Engineer: The starting design is a nanobody against a flavin oxidoreductase from Amycolatopsis, with both chains numbered sequentially rather than by an antibody scheme.

Target: MTLSLTEDQAGFRSMMAQWPTGVTVVTTTGPDGPAGCTVNALMSLSDSPPLIVLALCAGSATLGHLRRAGKFAITVLSSGQGGLCSDFSALPAAQRFHRTEIREVDGLPVPDGGVAALTCDVADEIPYADHVLVVGAPRWSEIRDELSPLLVHRRELKAVL

Starting binder: QVQLVESGGGLVQAGGSLRLSCAASGLTISDYATGWFRQAPGKEREFVAAIVLDSIIGYADSVKGRFTISRDNSKNTQYLQMNSLKPEDTAVYYCAAERISLGELEPDYDYWGQGTQVTVSS

The predicted pose of the binder on its target:
């Protein structure tokens, strides 16, 4: 099916759904405890210096909290973490940490069980349209080579075999 | 011109079932995160269930295992199947929608229906 991108936002979203992504939970501290949301708009930006970029909605509560904290964590979800993905997406913010075991790294709440995790300082924020690009400078990271990642493709959660 | 219209509410005895429907017009439901909220008299509106992407579904603890959210994209309609109803499920139930953000999978619902009353008698 061919869709016109200039006439239909649904066509653009359908095209972007063909691009497979990993999925993350971005976490930080807030005045009422830990905060976070599911994000799949993560990219590496540079390795010298090491930088990543997230895209968050300008009205995001998680954005407001990470801006205030000046730091955040990223957990790259494993194939067994579909439930964590759903909780940090579909549940209201106040309920997201009720079912999730977290540890503290660099003063940040980090869920256990991801294929990778990192903590970042906020290096910059760049507003663009209805989003903010958040540039993060990593401080700490870990990798769990034995785990397979969780993917999003065509609006479905999938595993790599 | 987005409209969300709930139906299927009513009076039911405890232990019974109801199926709520939310028909959408002015939007394509598969491009949206959609959910159900409820508000009992004198209480704040509370989350019940949501579908963010086709396979990203969440439920409030109070309804998990009893309620099932689903969608039929060909009918542009979302549903809430409510089983094993209790008197504390008595509330006005609202359908809600927001366009899915490209990159952040967290809805901030901008569109709401007018609600449908569910009353569960003991």
């Amino acid at each position: 099916m061919t869709l016109s991108l200039t006439e239909d936002q649904a066509g653009f979203r359908s095209m972007m759904a063909q691009w497979p992504t990993g999925v993350t939970v971005v976490t930080t501290t807030g005045p009422d405890g830990p905060a976070g949301c599911t994000v799949n708009a993560l990219m590496s930006l540079s390795d010298s210096p090491p930088l990543i970029v997230l895209a968050l909605c300008a009205g995001s509560a998680t954005l407001g909290h990470l801006r205030r904290a000046g730091k955040f964590a990223i957990t790259v979800l494993s194939s067994g973490q579909g439930g964590l993905c759903s909780d940090f997406s579909a549940l209201p913010a106040a309920q997201r940490f009720h079912r999730t075991e977290i540890r503290e790294v660099d003063g940040l709440p980090v869920p256990d069980g991801g294929v990778a995790a990192l903590t970042c300082d906020v290096a910059d924020e760049i507003p663009y349209a209805d989003h903010v690009l958040v540039v993060g400078a990593p401080r700490w990271s870990e990798i769990r080579d034995e785990l397979s990642p969780l993917l999003v493709h065509r609006r479905e959660l999938k595993a790599v075999l | 011109q987005v409209q969300l219209v709930e139906s299927g509410g009513g009076l039911v005895q405890a232990g019974g079932s109801l199926r709520l429907s939310c028909a959408a017009s002015g939007l394509t439901i598969s491009d949206y995160a959609t959910g159900w909220f409820r508000q009992a008299p004198g209480k704040e509106r509370e989350f019940v269930a949501a579908i963010v992407l086709d396979s990203i579904i969440g439920y409030a603890d109070s309804v998990k295992g009893r309620f099932t959210i689903s969608r039929d994209n060909s009918k542009n309609t979302q549903y809430l199947q409510m089983n094993s109803l209790k008197p504390e499920d008595t509330a006005v139930y609202y359908c809600a929608a927001e366009r899915i953000s490209l990159g952040e999978l967290e809805p901030d619902y901008d569109y709401w229906g007018q609600g449908t009353q569910v009353t569960v008698s003991s």

How does it sit?

Analyst: Its CDR3 loop runs along the target, forming backbone hydrogen bonds with target Thr38, Asn40 and Ala41. CDR2 lies against target Cys85, Ser86, Ser89, Ala90 and the stretch from Arg155 to Leu157, while framework Phe47 covers target Ala90 to Pro92. Every structure and outcome here is a computational prediction, not an assay result.

Engineer: Give me a call on Val52Gly/Glu106Asn: keep, cut, or indifferent?

Analyst: Cut; predicted binding is far worse. In the parent sequence, our best design so far, CDR2's Val52 rests on target Ser89 and Ala90, and CDR3's Glu106 touches target Cys37 and forms a salt bridge with Arg96. The mutant gives up a packing side chain and a charge, but has no reliable pose to show which matters.

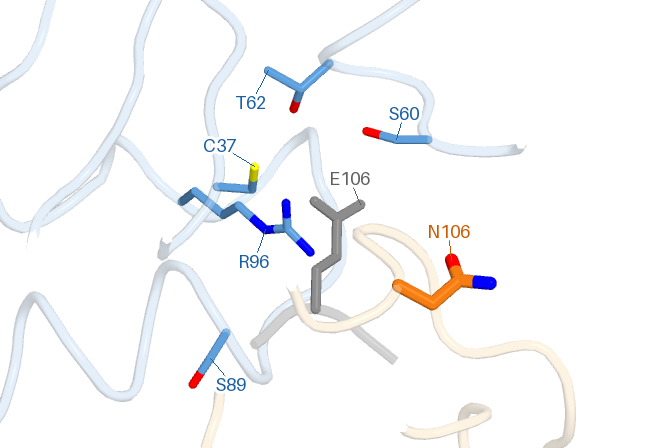
Glu106Asn near target Cys37 and Arg96, with the old side chain gray, the new one orange and target residues blue. In every panel, a dashed line is a polar contact in that particular model; the description keeps to bonds found in a majority of the models.

Engineer: If the parent sequence acquires Ile56Leu/Tyr59Arg, which way does binding move?

Analyst: Probably nowhere; the prediction stays flat. In CDR2, leucine inherits isoleucine's contacts with target Cys85, Ser86 and Leu157. Arg59 only grazes target Leu91 and lacks Tyr59's backbone hydrogen bond to target Arg99. Binder Ser55 also loses a hydrogen bond, while binder Leu102 gains one.

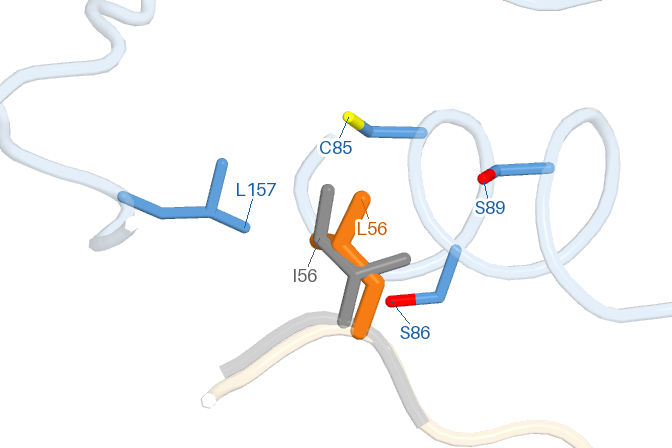
Ile56Leu beside target Cys85, Ser86 and Leu157.

Engineer: Would Gly103Ala tighten or loosen the grip?

Analyst: Neither, in the prediction. This CDR3 position keeps its backbone bonds to target Asn40 and Ala41, and the added methyl reaches target Ala55. However, binder Glu104 loses its hydrogen bond to target Ser60, and binder Asp54 its bond to target Arg155, so gains and losses may cancel.

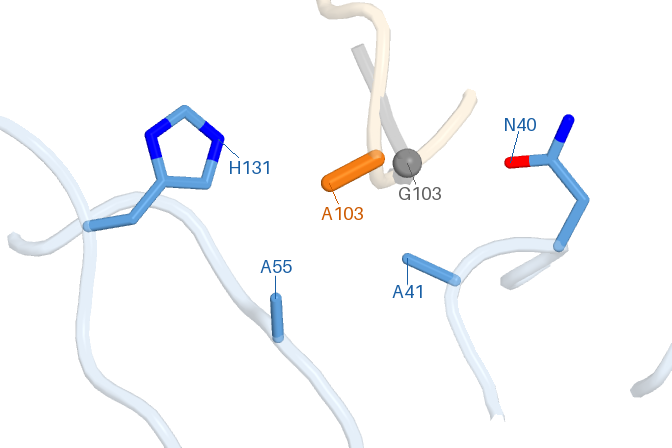
Gly103Ala with target Asn40, Ala41 and Ala55.

Engineer: Is Ile56Leu alone something I'd regret ordering?

Analyst: Not really; predicted binding is essentially unchanged. The two side chains are hydrophobic isomers, and both cover target Cys85, Ser86 and Leu157.

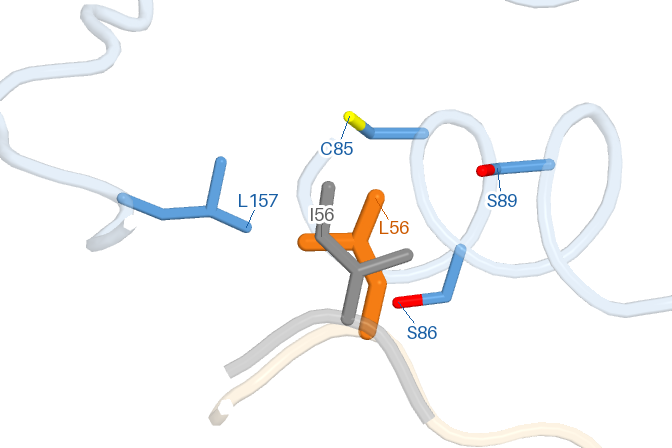
Ile56Leu among target Cys85, Ser86, Ser89 and Leu157.

Engineer: With Val52His/Ile100Met, does the binder become less sticky?

Analyst: Yes, it is modelled as less sticky. His52 trades valine's packing against target Ser89 for a hydrogen bond to that residue's backbone, and binder Leu105 loses its own bond to Ser89. In CDR3, Met100 retains the backbone bond to target Arg13. Histidine may disturb its surroundings, but this pair cannot settle the blame.

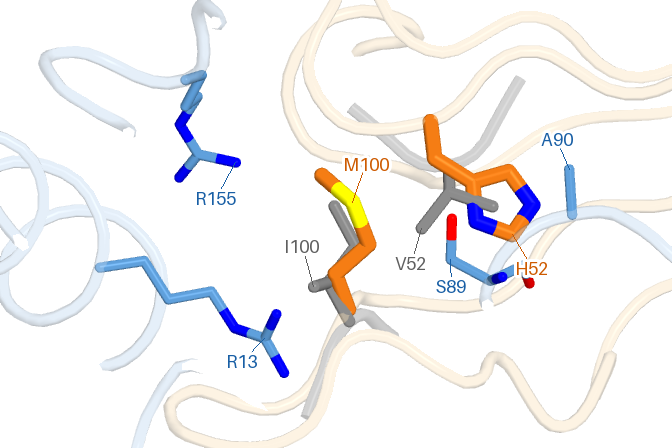
Val52His/Ile100Met with target Arg13, Ser89, Ala90 and Arg155.

Engineer: What's your call on Ala50Ser/Ser101Trp?

Analyst: Cut; computed binding worsens. In CDR2, Ser50 turns a glancing contact with target Ala90 into a hydrogen bond. In CDR3, Trp101 gives up serine's bond to target His131 and lies against target Phe12 and Arg13. Binder Leu102 loses both those contacts, and Ile100 its bond to target Arg13. The large ring plausibly displaces its neighbours, though neither edit is isolated.

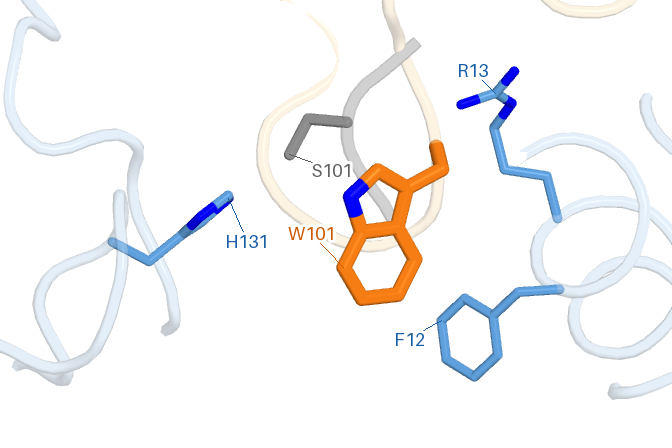
Ser101Trp near target Phe12, Arg13 and His131, with the old binder laid onto the new pose.

Engineer: Suppose the parent sequence takes Ser55Ile. Which direction does binding go?

Analyst: Downward, the prediction says. CDR2's Ser55 hydrogen-bonds to the backbone of target Leu157. Isoleucine leans on target Glu156 and Leu157 but has no polar group to keep that bond. Binder Asp54 and Leu102 lose contacts too. I infer that this spot suits a polar side chain.

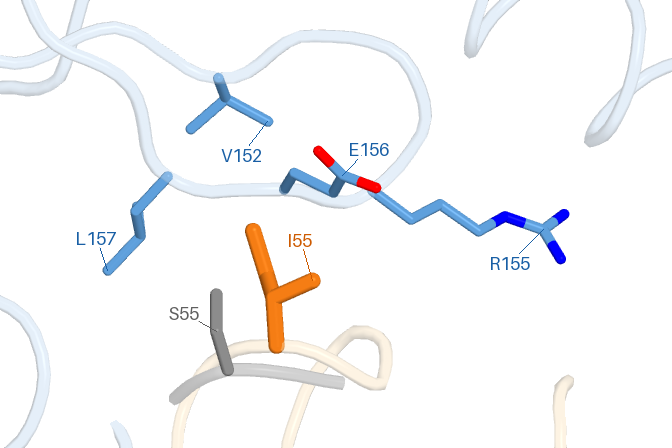
Ser55Ile beside target Arg155, Glu156 and Leu157.

Engineer: Does Glu106Asp tighten or loosen the hold?

Analyst: It is predicted to tighten it, so this mutant becomes the parent sequence. Aspartate keeps the salt bridge to target Arg96 and the contact with Cys37, though it no longer packs against the arginine. Binder Leu102 gains a backbone bond to target His131. The same charge on a shorter arm may let CDR3 settle better.

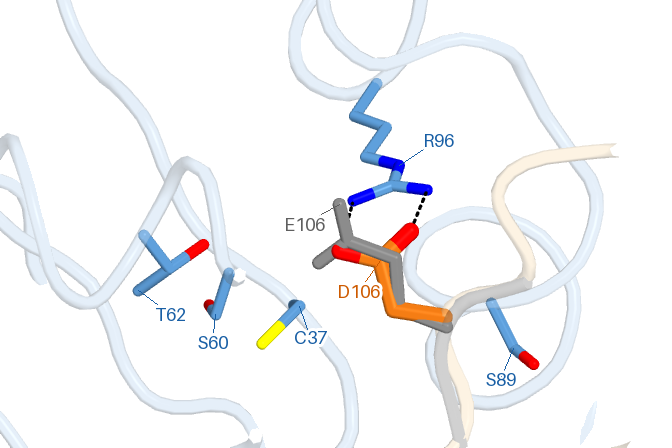
Glu106Asp with target Cys37, Ser89 and Arg96.

Engineer: Would I regret ordering Gly103Ala on this new parent sequence?

Analyst: No, predicted binding improves, and the edit carries forward. The methyl again meets target Ala55, but now binder Glu104 keeps its bond to target Ser60. Binder Leu102 gains packing against target Met16 while losing its His131 bond. The earlier parent sequence differed only at position 106, so alanine's benefit appears to depend on Asp106.

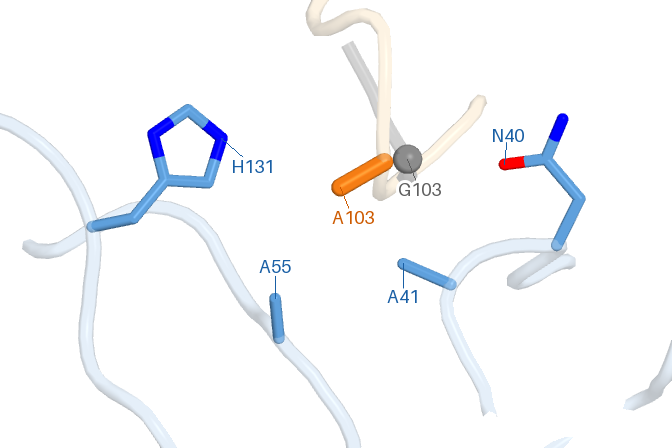
Gly103Ala beside target Asn40, Ala41, Ala55 and His131.

Engineer: And with Ile56Leu added now, is the binder less sticky?

Analyst: No, about equally sticky in the model. Leucine covers the same three target residues, so this patch seems indifferent to where the side chain branches. Ile56 stays.

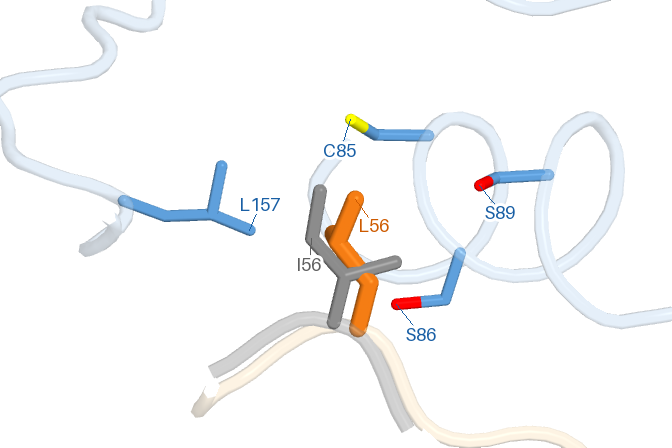
Ile56Leu next to target Cys85, Ser86 and Leu157.

Engineer: Keep, cut, or indifferent on Ile100Trp?

Analyst: Cut; predicted binding weakens. The backbone bond to target Arg13 survives, and the ring adds packing against target Arg155. The contacts don't explain the decline, though tryptophan may be too bulky here.

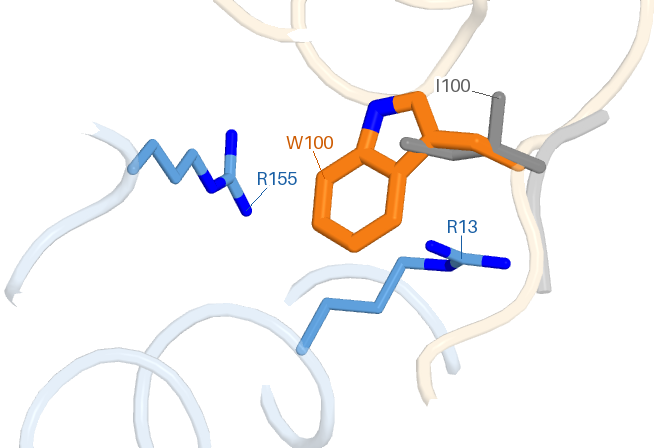
Ile100Trp with target Arg13 and Arg155.

Engineer: If the parent sequence picks up Gly58Leu, where does binding head?

Analyst: Downward, by the prediction. CDR2's Gly58 hardly reaches target Ala90, whereas leucine presses against target Ser86, Ala90 and Leu91. But binder Tyr59 loses its bond to target Arg99, binder Glu104 loses contact with target Cys37 and Ser60, and binder Arg71 nears the likewise positive target Arg155. The added bulk probably shifts the whole fit.

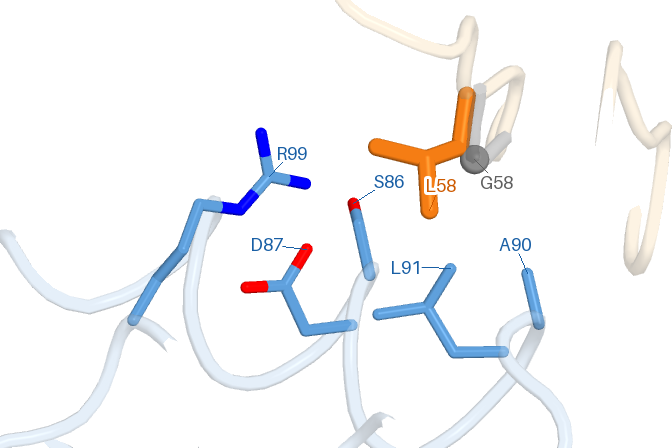
Gly58Leu near target Ser86, Ala90, Leu91 and Arg99.

Engineer: Would Ile100Met by itself tighten or loosen the grip?

Analyst: Neither, as modelled. The bond to target Arg13 comes from the backbone, so flexible methionine preserves it. That points toward Val52His as the trouble in the earlier pair, although the parent sequence has changed since.

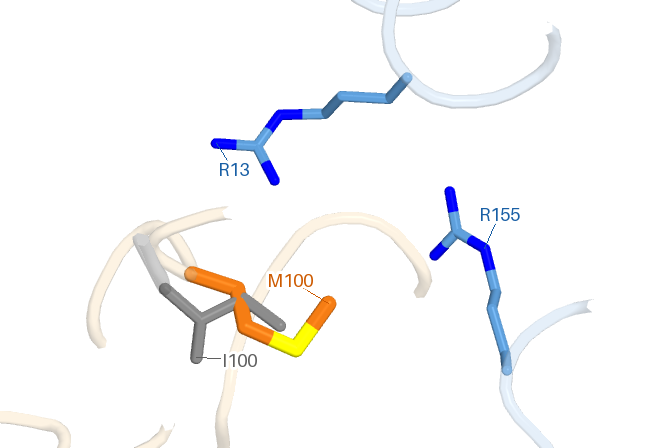
Ile100Met beside target Arg13 and Arg155.

Engineer: Is Ser55Asp/Glu104Gln an order I'd regret?

Analyst: No, it improves predicted binding and becomes the parent sequence. Asp55 retains the hydrogen bond to target Leu157's backbone and adds packing against Glu156 and Leu157, despite sharing Glu156's negative charge. In CDR3, Gln104 keeps glutamate's packing against target Cys37, Leu56 and Cys57, and its hydrogen bonds to Cys57 and Ser60. A neutral amide may suit those uncharged partners better, but neither edit can claim the gain alone.

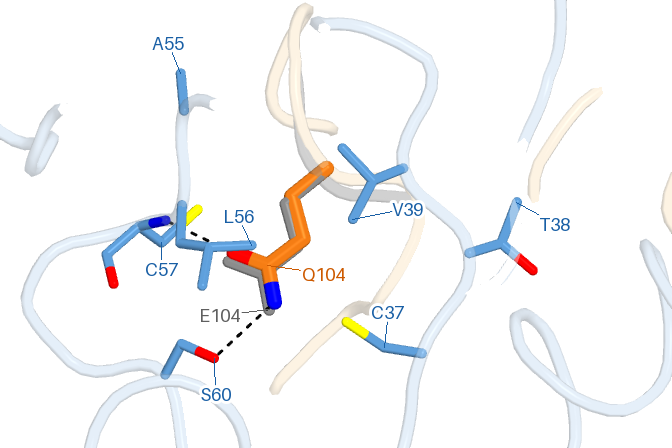
Glu104Gln surrounded by target Cys37, Leu56, Cys57 and Ser60.

Engineer: Does Tyr59Trp make the binder less sticky?

Analyst: No, it is computed to be about as sticky. This position bonds to target Arg99 through its backbone with either ring, so the side chain seems to contribute little. Tyr59 stays.

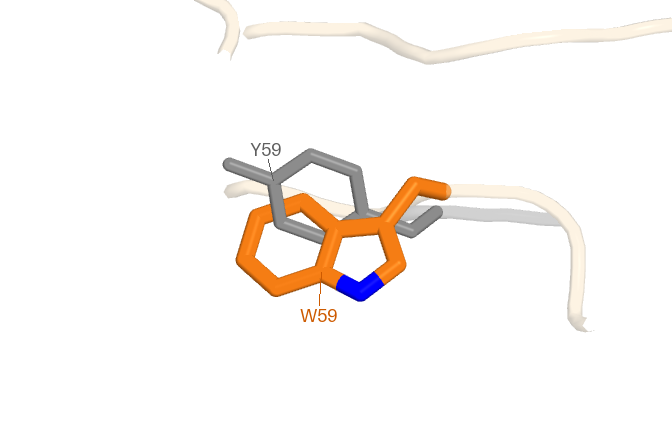
Tyr59Trp, with no target residue close enough to be drawn.

Engineer: Which design comes out best overall?

Analyst: The one carrying Ser55Asp/Gly103Ala/Glu104Gln/Glu106Asp. It is predicted to bind far better than the starting design, with a confidently modelled interface.

Final binder: QVQLVESGGGLVQAGGSLRLSCAASGLTISDYATGWFRQAPGKEREFVAAIVLDDIIGYADSVKGRFTISRDNSKNTQYLQMNSLKPEDTAVYYCAAERISLAQLDPDYDYWGQGTQVTVSS

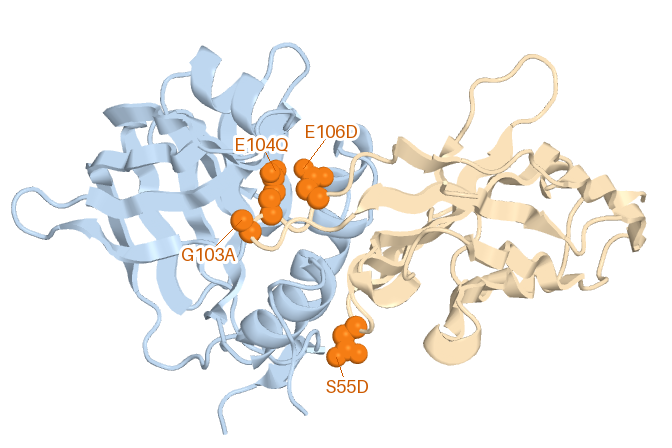
The whole final complex, with the target pale blue, the binder pale orange and side chains that differ from the start as orange spheres.

Engineer: So what does this target want from a binder?

Analyst: The predictions favor a closely fitted CDR3, held by backbone bonds from binder positions 100, 103 and 105. Keep Ser101 facing target His131 and hydrophobic Leu102 against target Phe12, Arg13 and Met16. Pair a small alanine at 103 with a short acid at 106 for target Arg96, and give 104 a hydrogen-bonding side chain such as glutamine.

In CDR2, they favor keeping Val52, a polar residue at 55 for target Leu157's backbone, and isoleucine or leucine at 56. The best design also retains Phe47's packing, and salt bridges from binder Asp31 to target Arg13 and Arg155 and from binder Asp61 to target Arg99.

Avoid isoleucine at 55, leucine at 58, tryptophan at 100 and probably 101, and stripping Val52's side chain and the charge at 106 together. In these predictions, extra contact from a bulky residue often fails to pay, especially when its neighbours lose theirs.